# Varying a nanobody against a bacterial cytokinin riboside 5'-monophosphate phosphoribohydrolase

Our target was a bacterial cytokinin riboside 5'-monophosphate phosphoribohydrolase.

Target sequence: MRRLAVYCGASMGADPAYAAAADALGAAIAERGIGLVYGGGRLGLMGVVADSALRHGGEAHGVIPQALVDLEAAHRGLTELHVVTTMHERKAKMTELCDAFVALPGGIGTLDELFEAWTWNALGYHAKPFALLDVGGFWRGLTGFLDTVAESGFMSGPRRAQLLYAEGVDEALDLLTDATARAERKVVL

Starting nanobody: QVQLQESGGGLVQPGGSLRLSCAASGSTRGIALMGWYRQDPGKGRELVALIVTQGSPYYAGSVKGRFTISRDNAKNTVYLEMSSLKPEDTAVYYCNAIQEFPDRRFKTFWGQGTQVTVSS

The predicted pose of the binder on its target:
């Protein structure tokens, strides 16, 4: 796994553990030689994860709409900043740049990004793995509802199982690294 | 165990200034970030500012430009310099610390809180 896309909040949230997890994730990916791909913003958990990756000698690749650059929301110290026009282009470019995805706590933008990555996998646009990194049970309500979706017949068991779940940074990275390696192996018939 | 001791709260007039301090003691190795939260009665805690041990500070929009967080790593102490205080800044201010362990697990610590009151 060469680059990891991180979806997370543009705010800090109410629990200081969210910022701690973002800082630890940025440090861990940099220490493992993994490049960060993210929304390119300087605010909230996005800023924390990018600052941490850079501080630990890693690469940070941001993808940000021009409108957010004009609002001075862009991070100015990144390895590379890709400026796009629309949010659709932002999500597509992030998918292109990464080998896997992880979601930290966040709002509707984080959920939109996560579910689009999952849907595009389901439609065959990519085969890249994706995970929730849970901090203090933030994701438990969602995982419970997704089990209901599968049990109600709107998602197959194998599809539901594609969303990986971790409670720690190293656990998340180990799961995604293993899943990336499996996705790259080819069946020779 | 990490213990946090806040000081510097009090009563001040609008436009005034205060300096909060929070000293960490006990087993302080691995403190990854420290910060300040505030809480009005009947509301949840709100981020005011936080600082990563070797990183940039982060501020809530409502205090940016008026408040400054700083850290003395040698003393394991965080400061909040509050200026241009408004009645809306009246709250109990809590110090927070996050301790990181080598296996990337975290432990959260809170202080007892210090009252800041901004009124005529």
């Amino acid at each position: 796994m060469r680059r990891l896309a991180v979806y997370c909040g543009a705010s800090m949230g109410a629990d200081p553990a969210y910022a701690a997890a973002a800082d630890a994730l940025g440090a861990a990916i940099a220490e493992r030689g993994i490049g960060l791909v993210y929304g390119g913003g300087r605010l909230g958990l996005m800023g924390v994860v990018a600052d941490s990756a850079l501080r630990h000698g890693g690469e940070a690749h941001g993808v940000i709409p021009q409108a957010l650059v004009d609002l001075e929301a862009a991070h100015r110290g990144l390895t590379e900043l890709h400026v796009v026009t629309t949010m659709h282009e932002r999500k597509a470019k992030m998918t292109e740049l990464c080998d896997a995805f992880v979601a930290l706590p966040g709002g509707i933008g984080t959920l939109d990004e996560l579910f689009e990555a999952w849907t595009w996998n389901a439609l065959g646009y990519h085969a890249k793995p994706f995970a929730l990194l849970d901090v203090g049970g933030f994701w438990r309500g969602l995982t419970g509802f997704l089990d209901t979706v599968a049990e109600s017949g709107f998602m197959s068991g194998p599809r539901r199982a594609q969303l990986l779940y971790a409670e720690g940074v190293d656990e998340a990275l180990d799961l995604l690294t293993d899943a990336t390696a499996r996705a790259e192996r080819k069946v020779v018939l | 165990q990490v213990q946090l001791q806040e000081s510097g709260g009090g009563l001040v007039q609008p436009g005034g200034s205060l300096r909060l301090s929070c000293a960490a003691s006990g087993s302080t190795r691995g403190i990854a970030l420290m910060g300040w939260y505030r809480q009005d009665p009947g509301k949840g805690r709100e981020l005011v500012a936080l600082i990563v041990t070797q990183g940039s500070p982060y501020y809530a929009g409502s205090v940016k430009g008026r408040f400054t967080i700083s850290r003395d790593n040698a003393k394991n102490t965080v400061y909040l310099e509050m200026s241009s205080l408004k009645p809306e800044d009246t709250a109990v201010y809590y110090c927070n610390a996050i301790q990181e362990f080598p296996d990337r697990r975290f432990k959260t610590f809170w202080g007892q809180g210090t009252q800041v009151t901004v009124s005529s």

Every structure and every shift in binding here was predicted by computation, and none was checked by measurement.

## L33I/D103E/R104H

Our calculations indicated that L33I/D103E/R104H (numbered sequentially along the chain) strongly disfavored complex formation. In the starting nanobody, L33 lay against the target's A19 and A20, D103 grazed its D170, and R104 formed a salt bridge with its E31. Histidine, shorter and mostly uncharged, would probably lose that bridge. But the variant could not be placed reliably, and we could not blame any one change. The start remained the running best.

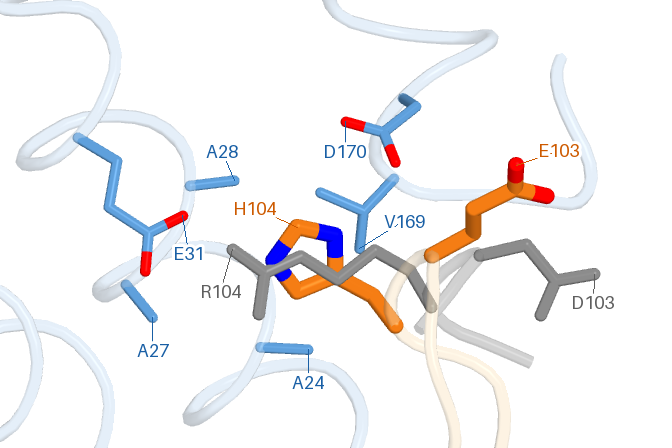
R104H and D103E near target residues A28, E31 and D170, with old side chains in gray, new ones in orange and the target's residues in blue. In every panel, a dashed line is a polar contact in that particular model; the description keeps to bonds found in a majority of the models.

## V52Y/Y58D/F106K

Scoring V52Y/Y58D/F106K suggested much poorer predicted binding, with no dependable structure for the complex. V52 had hardly reached the target, but Y58 had hydrogen-bonded to the target's D51, and F106 had covered its A20, A21 and A24. An acid beside an acid and a charge over alanines were both plausible costs. We kept the start.

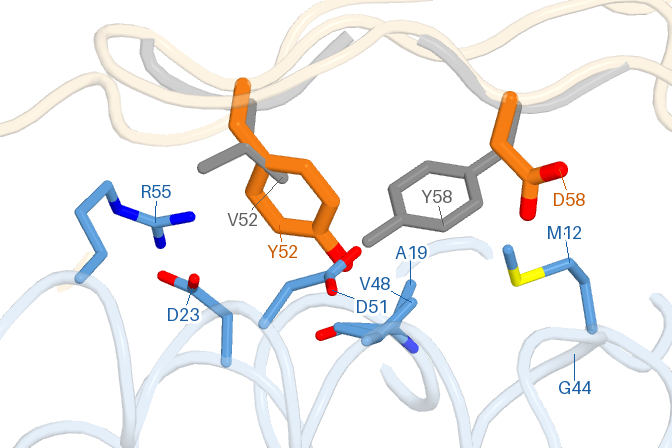
Y58D and V52Y, superimposed on the earlier design's pose, with target residues M12, D23, V48, D51 and R55.

## V52D/R104Y

The V52D/R104Y variant was predicted to bind far less tightly than the running best, and it was dropped. It too lacked a trustworthy pose. Judging from the starting complex, it put a negative charge near the target's D23 and removed the positive partner of its E31, and either could have hurt.

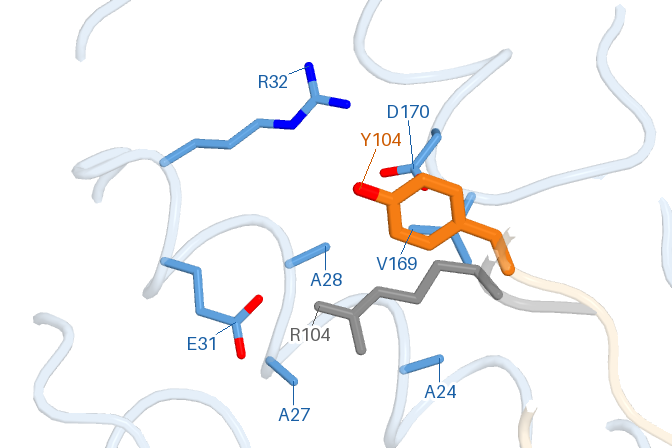
R104Y, overlaid on the earlier design's pose, with target residues A28, E31, R32 and D170.

## I98V

Our calculations indicated that I98V strongly favored complex formation. This CDR3 residue kept its contacts with the target's P16 and A20 and added A17. Elsewhere, the nanobody's Y37 gained a hydrogen bond to the backbone of target G13, L50 reached target P16, and the Q54 backbone bonded to target R55. Removing one carbon apparently let the surfaces settle together. This variant became the running best.

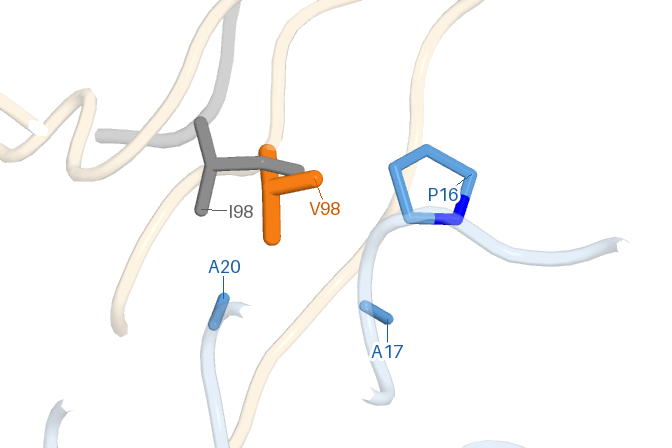
I98V beside target residues P16, A17 and A20.

## T108I

Scoring T108I pointed to much poorer predicted binding. The CDR3 threonine had hydrogen-bonded to the target's D15 and rested on P16, whereas isoleucine touched A17 instead. The nanobody's Y37 and L50 also lost contacts. A larger, wholly nonpolar branch may have disturbed the fit beside the target's loop, and the threonine stayed.

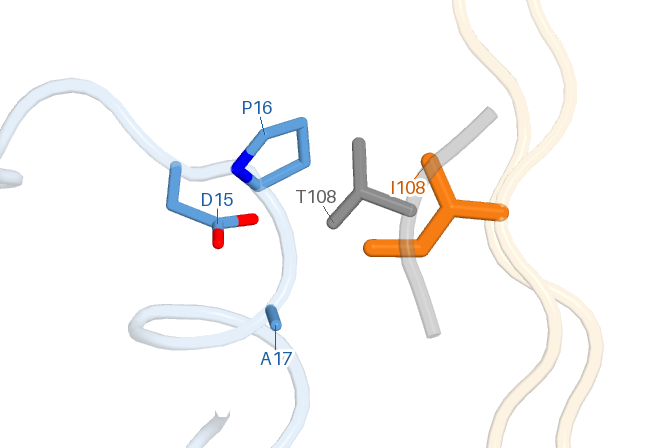
T108I with target residues D15, P16 and A17.

## R104N

The modelled complex with R104N was far less tight than the running best. The CDR3 arginine had stretched across the target's A28, V169 and D170, bonding to the backbones of A24 and V169 and pairing with E31. Asparagine contacted only the target's G168 to D170, which suggested that reach and charge both mattered. We retained arginine.

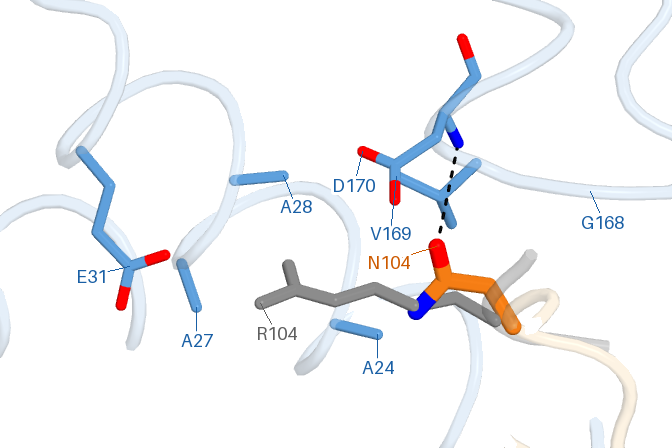
R104N among target residues A24, A28, E31, G168, V169 and D170.

## Y58Q/R104S

Our calculations indicated that Y58Q/R104S disfavored complex formation. In CDR2, glutamine only brushed the target's M12 and V48 and lost the bond to D51, while serine in CDR3 held only target V169. New bonds from the nanobody's D103 to the backbone of target V169 and D170 may have cushioned the loss. Neither change was carried forward.

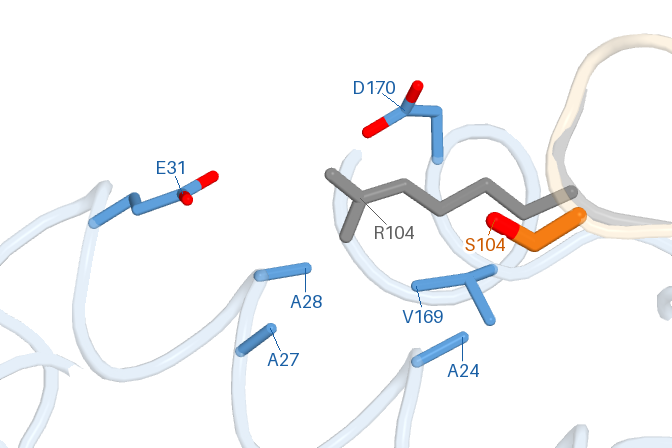
R104S with target residues A28, E31, V169 and D170.

## V52F/D103G

Scoring V52F/D103G suggested better predicted binding. Phenylalanine in CDR2 lay against the target's D23, as valine had. Glycine removed a negative charge near target E171 and made backbone hydrogen bonds with both V169 and D170, where aspartate had bonded only to V169. Less repulsion and better backbone pairing offered a reasonable explanation, although neither change was tested alone. Both joined I98V in the running best.

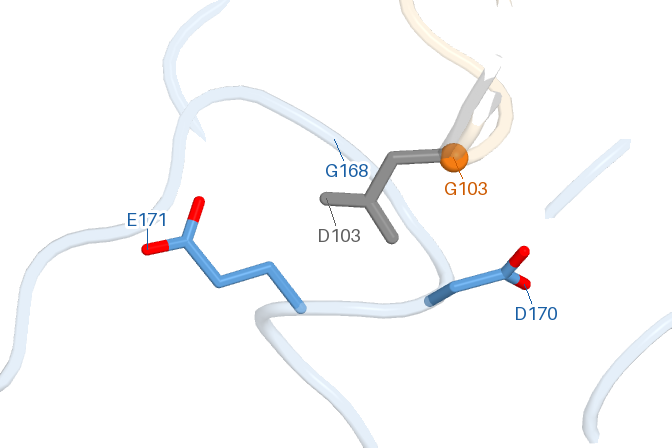
D103G near target residues G168, D170 and E171.

## L50K

The L50K variant was expected to bind far less tightly than the running best. This CDR2 position traded contact with the target's P16 for a salt bridge with D15, but the nanobody shifted, and its L33, Y37 and L47 came off target A20, A14 and M12, respectively. The bridge seemingly could not repay the lost packing, so leucine stayed.

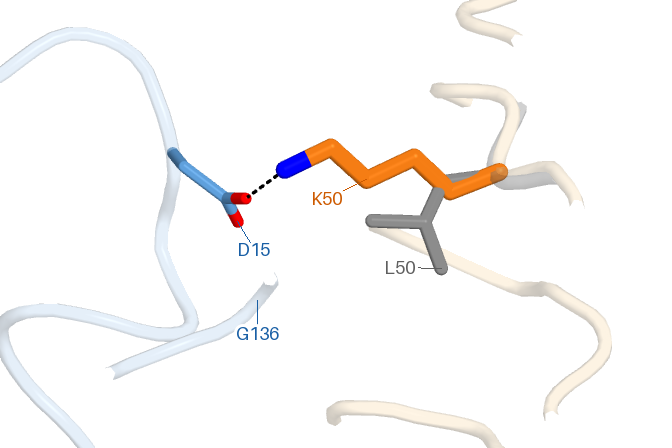
L50K, with the old binder superimposed on the new pose, near target residues D15 and G136.

## F52Y/S56P/F106W

Our calculations indicated that F52Y/S56P/F106W strongly disfavored complex formation. Tyrosine still met the target's D23, and position 56 had no stable contact before or after. Tryptophan added target V135 and V169 to the alanine patch, yet the nanobody's V98 lost its packing against target A20, as did R104 against A24. The larger ring may have crowded its neighbors, though the other changes could also have contributed. We kept none of them.

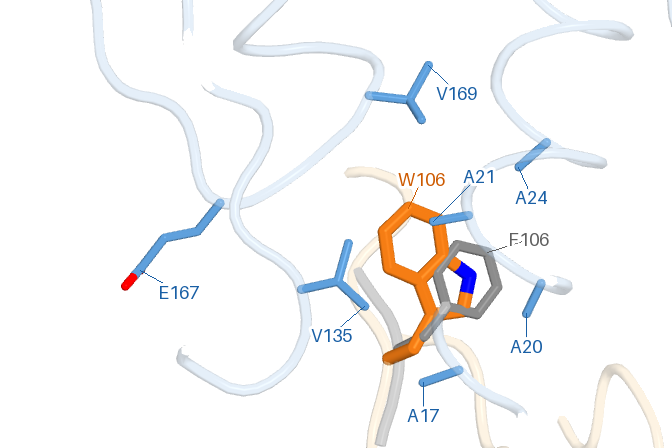
F106W among target residues A20, A21, A24, V135 and V169.

## Q54H/P57I/N96T

Scoring Q54H/P57I/N96T indicated better predicted binding. Q54 in CDR2 had lacked a lasting partner, whereas histidine hydrogen-bonded to the target's D23 and R55. Nearby, the nanobody's S56 gained a bond to R55, and F52 spread onto target A19 and A20. I57 made no consistent contact, and T96 sat on target P16 as asparagine had. Histidine offered the most visible explanation, but its effect was not isolated. All three changes entered the running best.

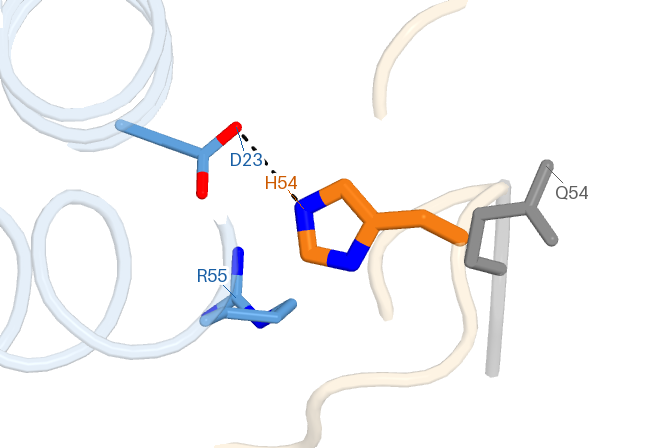
Q54H with target residues D23 and R55.

## T108E

The modelled complex with T108E was about as tight as the running best. Glutamate lost the hydrogen bond to the target's D15 and brought a like charge close to it, but lay against both D15 and P16. The bond therefore looked dispensable, and isoleucine's earlier penalty may have reflected its shape or lack of polarity. Threonine was retained.

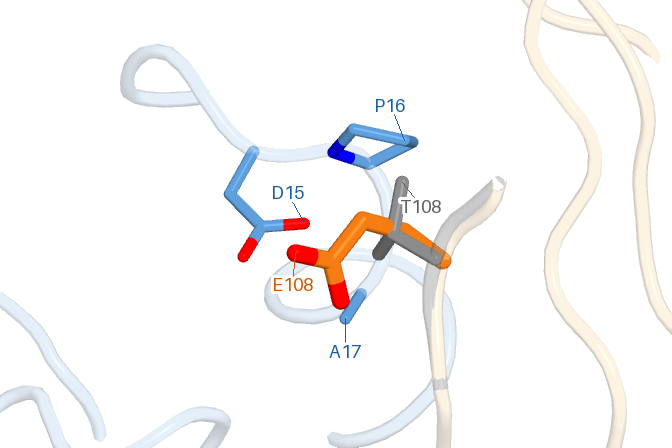
T108E beside target residues D15, P16 and A17.

## F52W/H54Y/G103R

Our calculations indicated that F52W/H54Y/G103R was roughly neutral toward complex formation. Tryptophan lost the target's A20, tyrosine preserved the bonds to its D23 and R55, and arginine kept the backbone pairing while leaning on its D170. The nanobody's S56 and Y58 lost their hydrogen bonds to the target. Gains and losses may have cancelled, and the running best stood.

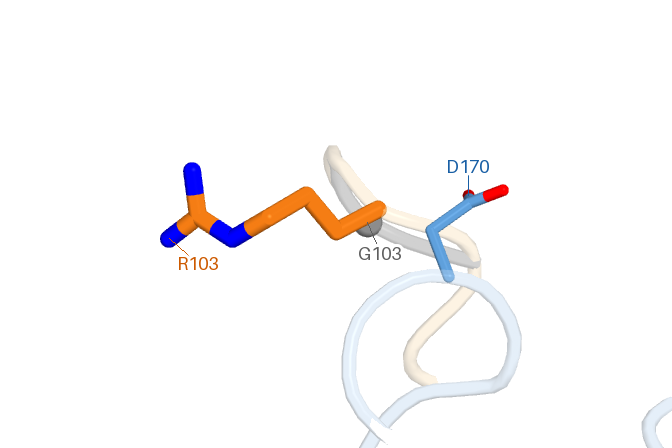
G103R next to target residue D170.

## R29S

Scoring R29S suggested essentially unchanged predicted binding. Neither arginine nor serine at this CDR1 position engaged the target consistently, which probably explained why losing the charge mattered so little. The change was not kept.

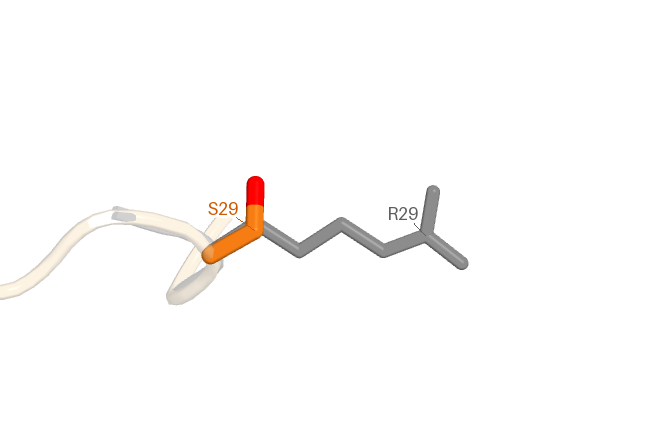
R29S, with no target residue near enough to be drawn.

## S56T/T96I

The S56T/T96I variant was predicted to bind about as tightly as the running best. Threonine supplied a hydroxyl as serine had and still bonded to the target's R55, while isoleucine stayed on its P16. Both seemed to do their predecessors' jobs, and neither was adopted.

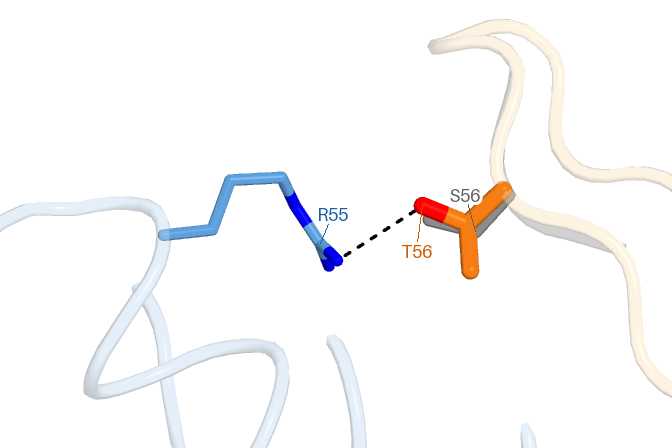
S56T beside target residue R55.

## F106D

Our calculations indicated that F106D disfavored complex formation. Aspartate gave up the target's A20, A21 and A24 and scarcely reached A17. The nanobody's G103 and R104 also lost bonds to target V169 and D170. We inferred that the ring both covered a nonpolar patch and steadied the neighboring part of CDR3. Phenylalanine stayed.

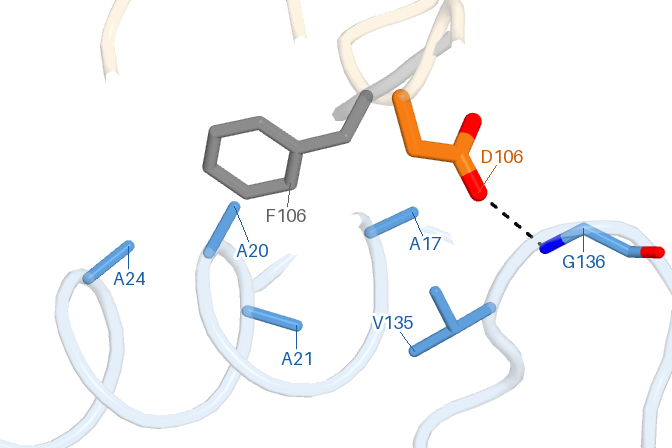
F106D with target residues A17, A20, A21 and A24.

## Y58W

Scoring Y58W left predicted binding about the same. Tryptophan gave up the hydrogen bond to the target's D51 but covered its M12, G47 and V48, while the nanobody's F52 slipped off target A20. Aromatic coverage apparently sufficed here without the bond. The running best kept tyrosine.

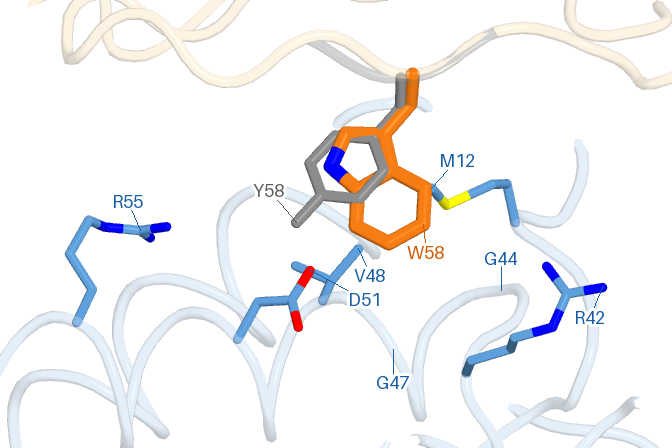
Y58W among target residues M12, G47, V48 and D51.

## F52N/F106L

The modelled complex with F52N/F106L was less tight than the running best. Asparagine left the target's A19 and A20 and only skimmed D23 and R55, while leucine covered target A20 and A21 but missed A24. Both changes reduced coverage of the same helix, so either could have been responsible. Neither was kept.

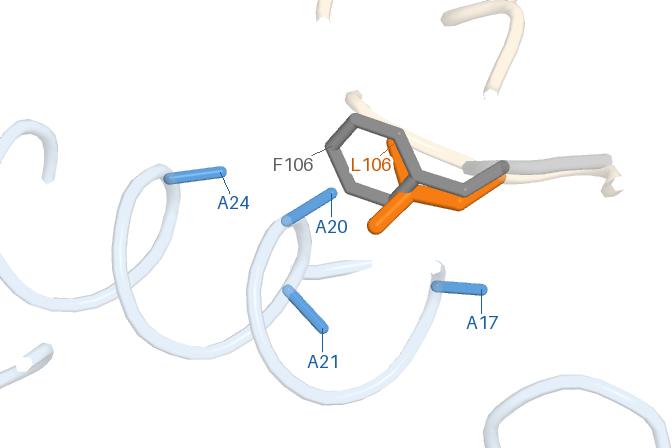
F106L with target residues A17, A20, A21 and A24.

## V52F/Q54H/P57I/N96T/I98V/D103G together

The best design overall carried these six changes. It was predicted to bind far better than the start, and its interface was modelled with confidence.

Final nanobody: QVQLQESGGGLVQPGGSLRLSCAASGSTRGIALMGWYRQDPGKGRELVALIFTHGSIYYAGSVKGRFTISRDNAKNTVYLEMSSLKPEDTAVYYCTAVQEFPGRRFKTFWGQGTQVTVSS

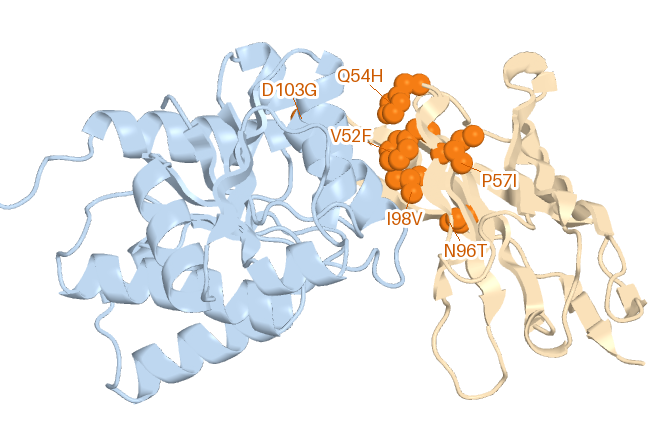
The whole final complex, with the target in pale blue, the nanobody in pale orange and the side chains that differ from the start as orange spheres.

So what did this target want from a binder? The predictions favored a close, largely nonpolar fit over its P16 and the alanines of the same helix. The nanobody's Y37, T96, V98, T108 and W110 gathered around that proline, while F52 and F106 covered the alanines. Size appeared to matter: valine did much better than isoleucine at 98, and every variant that replaced phenylalanine at 106, whether with a charged, smaller or larger residue, fared worse, though only aspartate was tested alone.

Around that core, the predictions favored arginine at nanobody position 104, long enough to pair with the target's E31 and D170. They also favored designs with a nonacidic residue at 103, its backbone bonded to target V169 and D170, and a hydrogen-bonding ring at 54 facing target D23 and R55. At 58, either tyrosine or tryptophan served over target M12 and V48.

The nanobody tolerated serine at 29, threonine at 56 together with isoleucine at 96, and glutamate at 108. The predictions argued against shortening R104, putting a charge over the target's alanines, placing isoleucine at 108, or introducing lysine at 50, where a new salt bridge came at the expense of the surrounding fit.